Researcher: The target is a dienelactone hydrolase family protein from Atopococcus tabaci, and the binder is a nanobody. How does the starting design sit?

Target sequence: MTPKIIVYHSVLGIRQGEKNLAERMRKLGFEVIVQDLYEGKVFDDYESGLALFEEMGVMGLVAQAQKGLEGMEGPVIFSGFSNGGALAEVMTLQYPQTVGCLLFHAALPVEEIGAAEWPKEVPVQVHYADKDPWREEEYIETFLEQVAASGAPVAFHEYHTKGHLFTDPTLPDEYNEKAAEELYRHVTQFLNLFAGNE

Starting nanobody: EVQLVESGGGLVQPGGSLRLSCAASGFTISRYAMAWFRQAPGKEREFVAESFGEDLTIYGASVVGRFTMSRDDSKNTVYLQMNSLRAEDTAVYYCAARRRAVFFVPNRYWGQGTLVTVSS

Backbone model:
């Protein structure tokens, strides 16, 4: 059974970066849901986006993601950008039929979300710019070690760029077309593991 | 040993001002997002303000325009300047710290809180 893919957005809401990724994955034959956690709100600056996140809180975001899964059956790949990446980790730990996880610009150690270990049959790709201003090396290293220790396949892909949301062409100070295309190539390789599995 | 110690709470009249301090020890705040939360009796804890360093500070909708958060990394201390205080600002104010990130990371350290009472 071909898995559905759920994409969780950054603190800025659903932007072109999320839509572009979703379209790339749909062209590969996957059903892709970009979950709106913000009731249609979209921000151009981190101050506004982070303020809404803090007003909602982690439990508010999780509640919205859980609502988006009501009636969901069958295999799912969770994916997300930044804050949505951390949420993809949470939902991977909550949904028993999770078969893969794609983390863009975020890696949260599992104990930070109340878990003892990563699910050993859920492969993970983690994607980061080497000069991402929000990057925390200790968190990335710890998460990668936790996934590997669980026995799950894990890959870390690093891009030579400084942007945090570097796949979003509507954020010109962060966007890097070469890095975005390389990211899409790695995502395609990951998703080929699930292609034609009806 | 890690500690966050709030101070500066007290009784103040509506329309008045108060400045809270939170001194950190056992870690350096430079790599942390530092935050203020508050909890009024019988209510859930509410986000007040968060500083991600010198360039980014965010505020809860109920306090924006009235409260200003600042930090002094040389003193390992953050501050909350509260102006135009209202009765609904009465709460215990907590300082919290989490690793700096644009995604959710639980607050790892919390202070014991300082009481602010806004009453005529």
């Amino acid at each position: 059974m071909t898995p559905k893919i759920i994409v969780y957005h950054s603190v800025l809401g659903i932007r072109q970066g999320e839509k572009n990724l979703a379209e790339r994955m749909r062209k590969l034959g996957f059903e892709v849901i970009v979950q709106d956690l913000y009731e249609g709100k979209v921000f151009d600056d981190y101050e506004s986006g982070l303020a809404l996140f803090e007003e909602m809180g982690v439990m508010g975001l999780v509640a919205q993601a859980q609502k988006g899964l009501e009636g969901m059956e069958g295999p799912v790949i969770f994916s997300g950008f930044s804050n949505g990446g951390a949420l993809a980790e949470v939902m991977t730990l909550q949904y028993p039929q999770t078969v893969g996880c794609l983390l863009f610009h975020a890696a949260l150690p599992v104990e930070e979300i109340g878990a003892a270990e990563w699910p050993k049959e859920v492969p993970v790709q983690v994607h980061y710019a080497d000069k991402d201003p929000w990057r925390e090396e200790e968190y990335i290293e710890t998460f990668l070690e936790q996934v590997a220790a669980s026995g799950a396949p894990v890959a870390f892909h690093e891009y030579h760029t400084k942007g945090h949301l570097f796949t979003d062409p509507t954020l010109p100070d962060e966007y890097n077309e070469k890095a975005a295309e390389e990211l899409y190539r790695h995502v395609t390789q990951f998703l080929n593991l699930f292609a034609g599995n009806e | 040993e890690v500690q966050l110690v709030e101070s500066g709470g007290g009784l103040v009249q509506p329309g008045g001002s108060l400045r809270l301090s939170c001194a950190a020890s056992g870690f350096t705040i430079s790599r942390y997002a530092m935050a203020w939360f508050r909890q009024a009796p019988g209510k859930e804890r509410e986000f007040v303000a968060e500083s991600f360093g010198e360039d980014l500070t965010i505020y809860g909708a109920s306090v924006v325009g009235r409260f200003t958060m600042s930090r002094d990394d040389s003193k390992n201390t953050v501050y909350l300047q509260m102006n135009s205080l209202r009765a609904e600002d009465t709460a215990v104010y907590y300082c919290a710290a989490r690793r700096r990130a644009v995604f959710f990371v639980p607050n790892r350290y919390w202070g014991q809180g300082t009481l602010v009472t806004v009453s005529s």

Modeller: All structures and binding outcomes here are computed estimates, with nothing measured. Numbering runs sequentially along each chain. In CDR3, binder Phe103 and Phe104 lie against a largely nonpolar target patch around Ala86 and Leu108, while Arg99 pairs with target Glu136 and Glu138. In CDR2, Phe52, Leu56 and Ile58 together cover target Glu47, Leu50 and Trp134. This design is our first template, the one each step is compared with until another replaces it.

Researcher: What do p.Ala101Gly and p.Phe103Leu do in CDR3?

Modeller: Predicted affinity falls. Binder Ala101 only grazes target Trp134, but Phe103 contacts target Ser82, Asn83, Ala86, Ala106 and Leu108. The variant has no reliable pose, so a looser loop and a lost ring are only possible explanations.

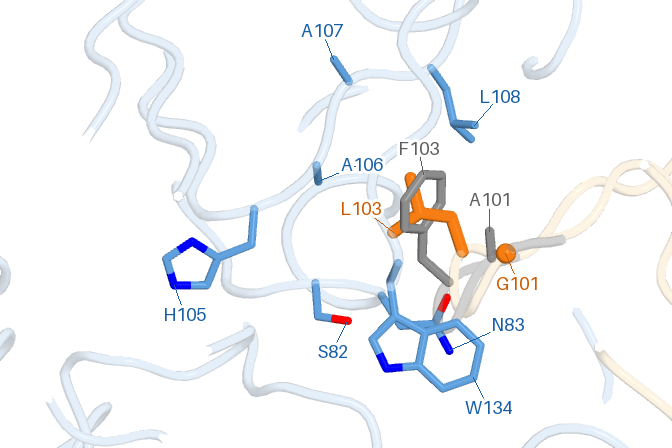
The p.Ala101Gly and p.Phe103Leu changes near target Asn83, Leu108 and Trp134, with old side chains gray, new ones orange and target residues blue. In every panel, a dashed line is a polar contact in that particular model; only those that persist from model to model count as bonds in the text.

Researcher: And p.Phe103Tyr?

Modeller: Predicted affinity holds about level, so the template stays. Tyrosine keeps the ring's contacts and adds a hydrogen bond to the backbone of target Ala107. That bond may only repay the cost of taking the hydroxyl out of water.

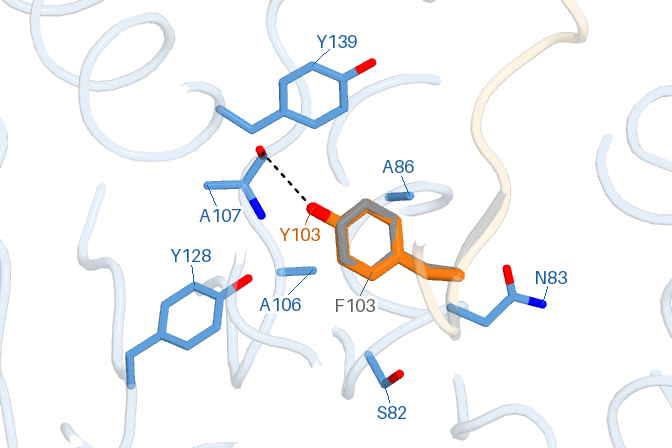
The p.Phe103Tyr change beside target Ser82, Asn83, Ala86 and Ala107.

Researcher: What about p.Val102Thr with p.Val105Pro?

Modeller: This step is expected to hurt. In the template, Val102 rests on target Tyr46, Trp134 and His164, and Val105 on target Tyr139. Threonine adds polarity and proline restricts the backbone, but with the new pose uncertain, neither can be singled out.

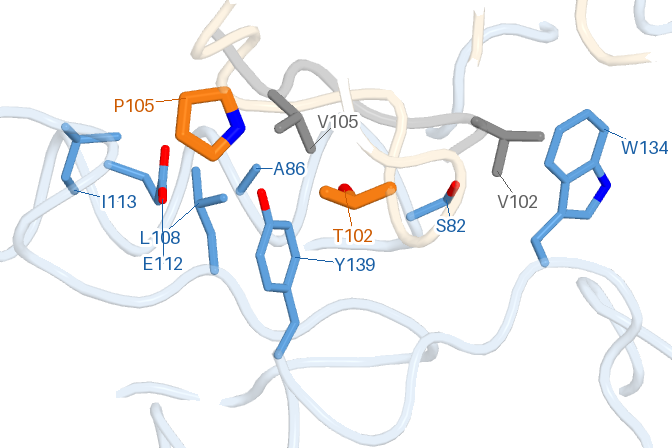
The p.Val102Thr and p.Val105Pro changes, laid onto the template's pose, near target Trp134 and Tyr139.

Researcher: How do p.Leu56Ile and p.Arg99Lys fare?

Modeller: Predicted affinity rises, and both enter the template. Ile56 keeps leucine's contacts with target Glu47 and Trp134. Lys99 preserves both salt bridges and the Tyr139 contact, and also lies against target Glu136. Elsewhere, binder Phe103 reaches target Tyr139 and binder Asn107 hydrogen-bonds to target Glu112. CDR3 may settle more snugly, though the credit belongs to the pair.

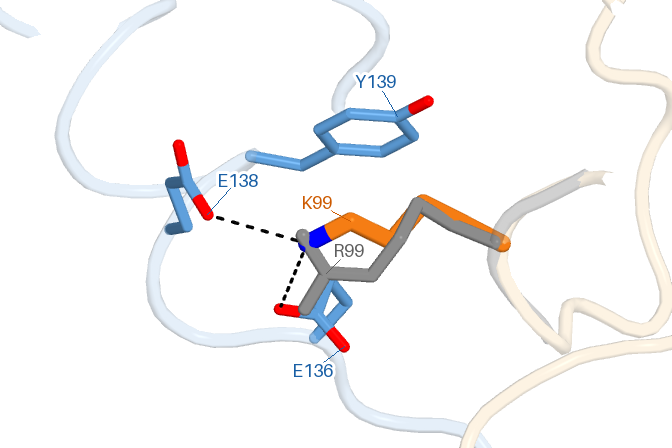
The p.Arg99Lys change beside target Glu136, Glu138 and Tyr139.

Researcher: What follows from p.Phe52Ile and p.Ile56Leu in CDR2?

Modeller: A steep fall in predicted affinity, with no dependable pose. Binder Phe52 spans target Leu50 and Trp134, and Ile56 touches Glu47 and Trp134. Leucine at 56 already sits well enough in the starting design, so losing the ring at 52 is the likelier cause.

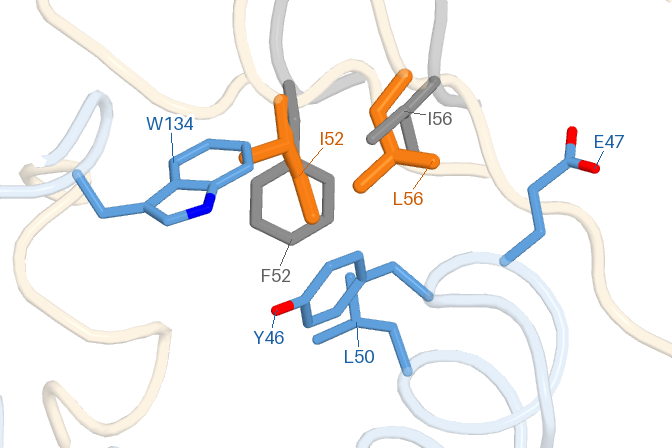
The p.Phe52Ile and p.Ile56Leu changes near target Glu47, Leu50 and Trp134.

Researcher: And p.Phe103Gly alone?

Modeller: It is expected to hurt. The ring's packing disappears, leaving a backbone hydrogen bond to target Asn83. Binder Phe104 loses its own bond to Asn83, and Val102 leaves target Tyr46 and His164, although Ala101 gains Tyr139. The ring probably both fills space and positions its neighbours.

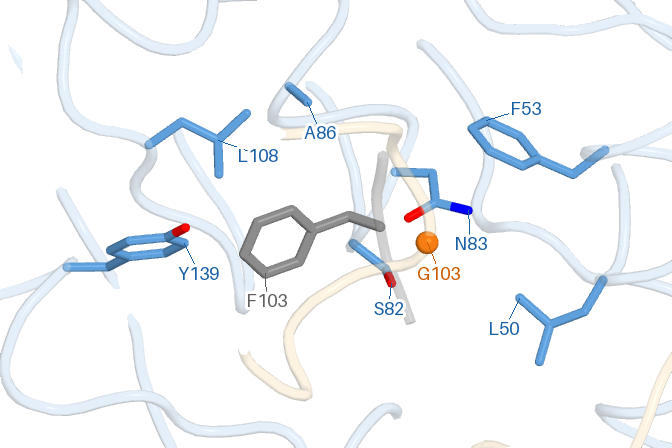
The p.Phe103Gly change near target Ser82, Asn83, Ala86 and Leu108.

Researcher: What happens with p.Ile56Tyr and p.Phe103Ile?

Modeller: Predicted affinity drops sharply, and the binder cannot be placed with confidence. Tyrosine might crowd target Glu47 and Trp134, while branched isoleucine might fit poorly where the flat ring meets Ala86 and Leu108.

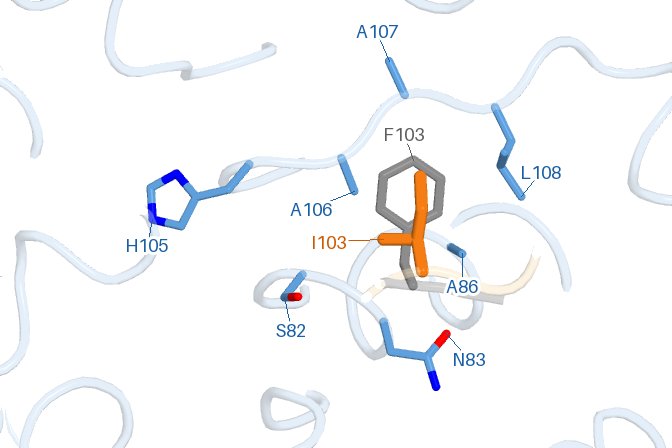
The p.Phe103Ile change near target Asn83, Ala86 and Leu108.

Researcher: What about p.Asp55Thr in CDR2?

Modeller: This is expected to hurt badly, and the pose becomes uncertain. Binder Asp55 merely brushes target Glu47, so contacts do not explain it. It might support the loop's shape.

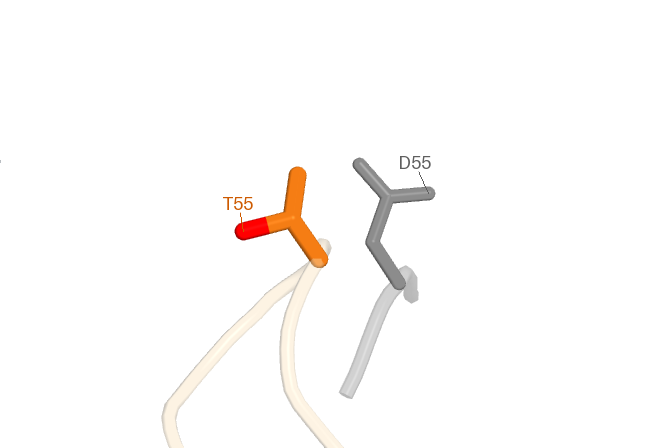
The p.Asp55Thr change, with no target residue close enough to be drawn.

Researcher: And p.Phe52His with p.Val102Lys?

Modeller: Predicted affinity falls a long way, without a trustworthy pose. Both original side chains touch target Leu50 and Trp134. A more polar ring and a charged chain plausibly suit that greasy surface less well.

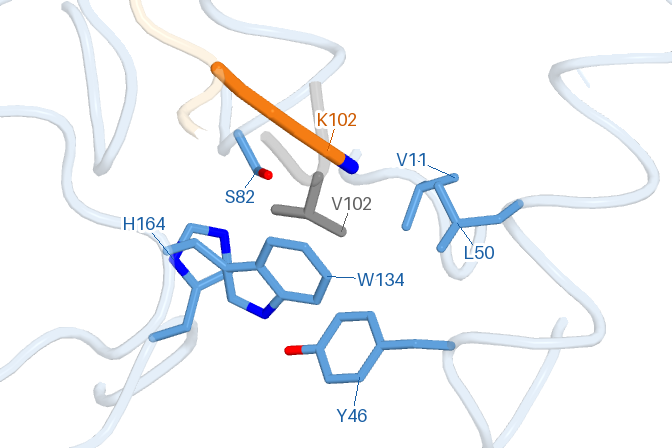
The p.Val102Lys change, laid onto the template's pose, near target Tyr46, Leu50, Trp134 and His164.

Researcher: How about p.Phe52Leu with p.Arg100Asp?

Modeller: The pair is expected to hurt greatly. Binder Arg100 lies on target Trp134 and hydrogen-bonds to the Pro133 backbone. Aspartate would bring negative charge near target Glu136, while leucine removes the ring at 52. No firm pose emerges to test either idea.

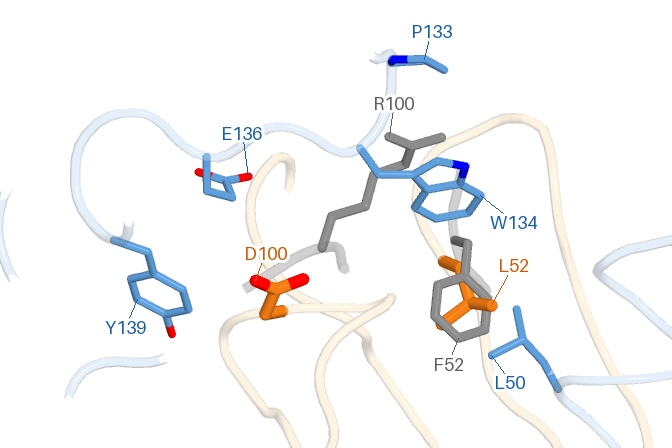
The p.Phe52Leu and p.Arg100Asp changes near target Leu50, Pro133, Trp134 and Glu136.

Researcher: What do p.Arg100Pro and p.Arg108Tyr do?

Modeller: Predicted affinity plunges, and the placement is doubtful. Proline cannot donate Arg100's hydrogen bond, and tyrosine cannot replace binder Arg108's salt bridge to target Glu54. Removing two positive charges may also be costly against this acidic surface.

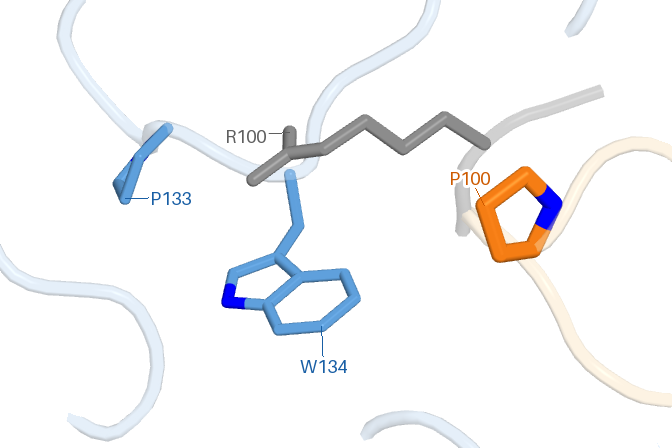
The p.Arg100Pro change beside target Pro133 and Trp134.

Researcher: And p.Gly53Phe in CDR2?

Modeller: It is expected to help greatly and joins the template. Glycine has no steady contact, whereas the new ring lies on target Pro133 and Trp134. Binder Arg31 gains a salt bridge to target Glu136, and Thr57 a backbone hydrogen bond to Glu47. Covering more nonpolar surface apparently outweighs losing binder Ile56's contact with Trp134 and the hydrogen bonds from Arg100 and Phe104.

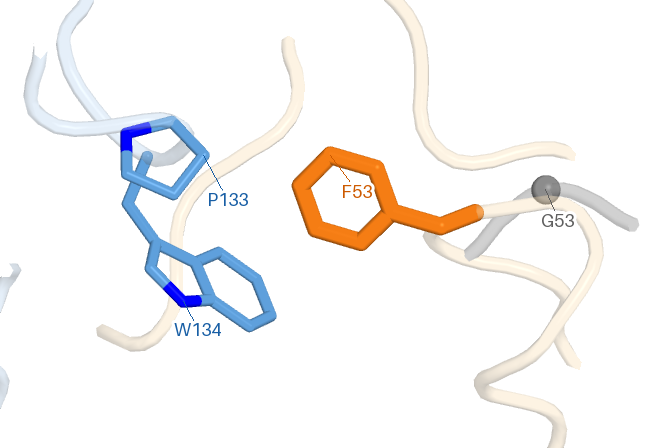
The p.Gly53Phe change beside target Pro133 and Trp134.

Researcher: What comes of p.Ala101Gln and p.Phe104Leu?

Modeller: Predicted affinity rises, and the template takes both. Where alanine skims target Trp134, the longer Gln101 reaches target Leu108 and Tyr139. Leu104 keeps the contact with the target's Phe53 but trades Val58, Ala86, Val90 and Leu108 for Glu54 and Gly57. The loop seems to reseat, and either change could be responsible.

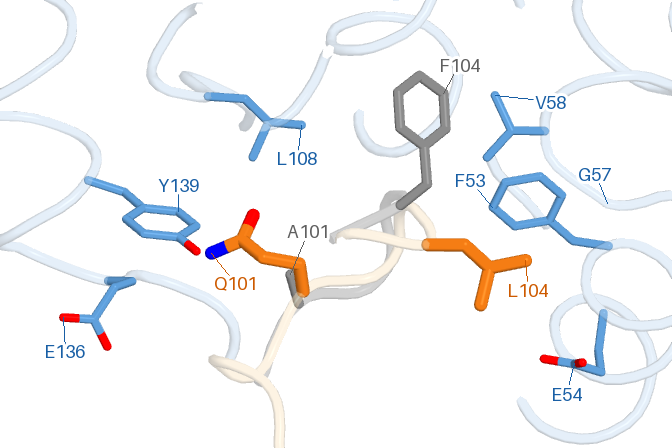
The p.Ala101Gln and p.Phe104Leu changes near target Phe53, Glu54, Gly57, Leu108 and Tyr139.

Researcher: And p.Arg31Lys in CDR1 with p.Leu104Tyr?

Modeller: They are expected to hurt considerably. In this template Arg31 hardly reaches target Glu136, and lysine does likewise. Tyr104 gives up leucine's contacts for target Val58, and binder Val105 loses target Leu108. Since phenylalanine is tolerated at 104 in earlier templates, the hydroxyl or the reseated loop may matter more than ring size.

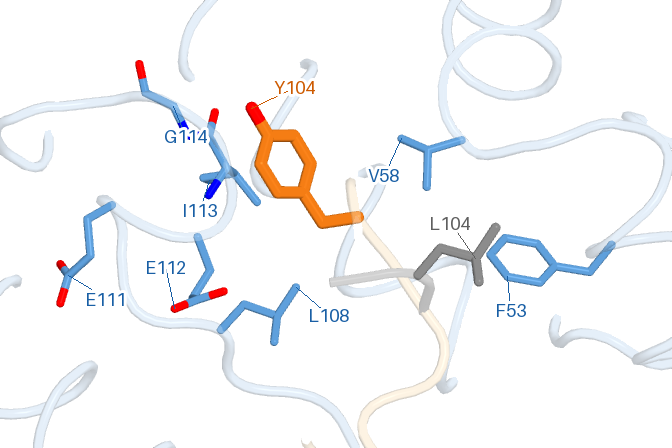
The p.Leu104Tyr change near target Phe53, Val58 and Leu108.

Researcher: What about p.Phe52Ile with p.Val105Ile?

Modeller: Predicted affinity falls steeply. Ile52 still touches target Leu50 and Trp134, while Ile105 keeps target Glu112 but loses Leu108. Binder Arg100 gains a backbone hydrogen bond to target Glu136 but leaves Trp134, Lys99 loses its Glu136 salt bridge, and Ile58 loses Ala51. Small differences in shape may be shifting both loops.

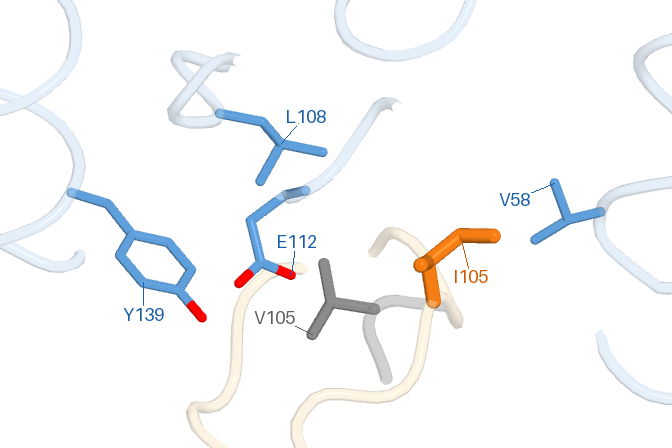
The p.Val105Ile change near target Leu108 and Glu112.

Researcher: And p.Phe52Leu with p.Thr57Leu?

Modeller: That step is expected to hurt heavily. Leu57 retains the backbone hydrogen bond to target Glu47, but Leu52 touches only Trp134, losing Leu50. Binder Ile56 regains target Trp134, and Leu104 loses target Gly57. Leucine at 52 may be too small to span both partners.

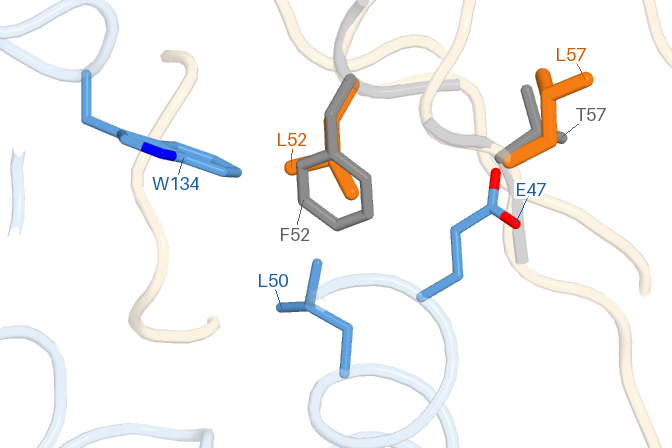
The p.Phe52Leu and p.Thr57Leu changes near target Glu47, Leu50 and Trp134.

Researcher: Which design comes out best overall?

Modeller: The template carrying p.Gly53Phe, p.Leu56Ile, p.Arg99Lys, p.Ala101Gln and p.Phe104Leu. Its predicted affinity is far above the start's, and its interface is modelled with confidence.

Final nanobody: EVQLVESGGGLVQPGGSLRLSCAASGFTISRYAMAWFRQAPGKEREFVAESFFEDITIYGASVVGRFTMSRDDSKNTVYLQMNSLRAEDTAVYYCAARKRQVFLVPNRYWGQGTLVTVSS

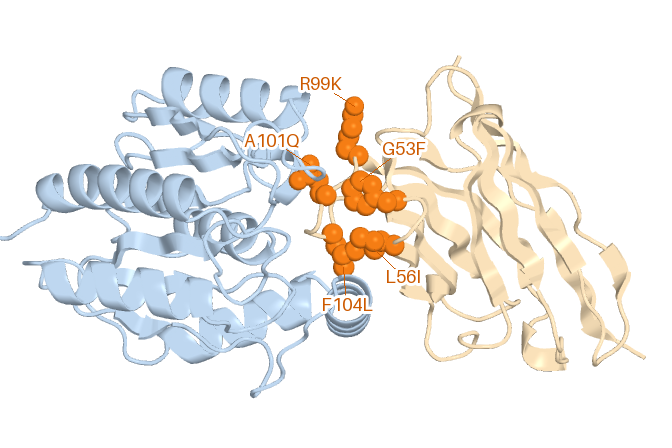
The final complex, with the target pale blue, the binder pale orange and side chains that differ from the start as orange spheres.

Researcher: So what does this target want from a binder?

Modeller: The predictions favor aromatic rings at binder positions 52 and 53, covering target Leu50, Pro133 and Trp134. They also favor a ring at 103, which ends up against target Phe53, Val58, Ala86 and Leu108. Compact nonpolar side chains suit 56, 102 and 105, and Gln101 suits in combination with Leu104. Position 99 does well with a positive charge facing target Glu136 and Glu138.

They disfavor stripping the ring from 103 or swapping Asp55 for threonine. Replacing Phe52 or Arg100, making 102 polar, or putting tyrosine at 56 or 104 also looks unwise, though that evidence comes entirely from paired changes.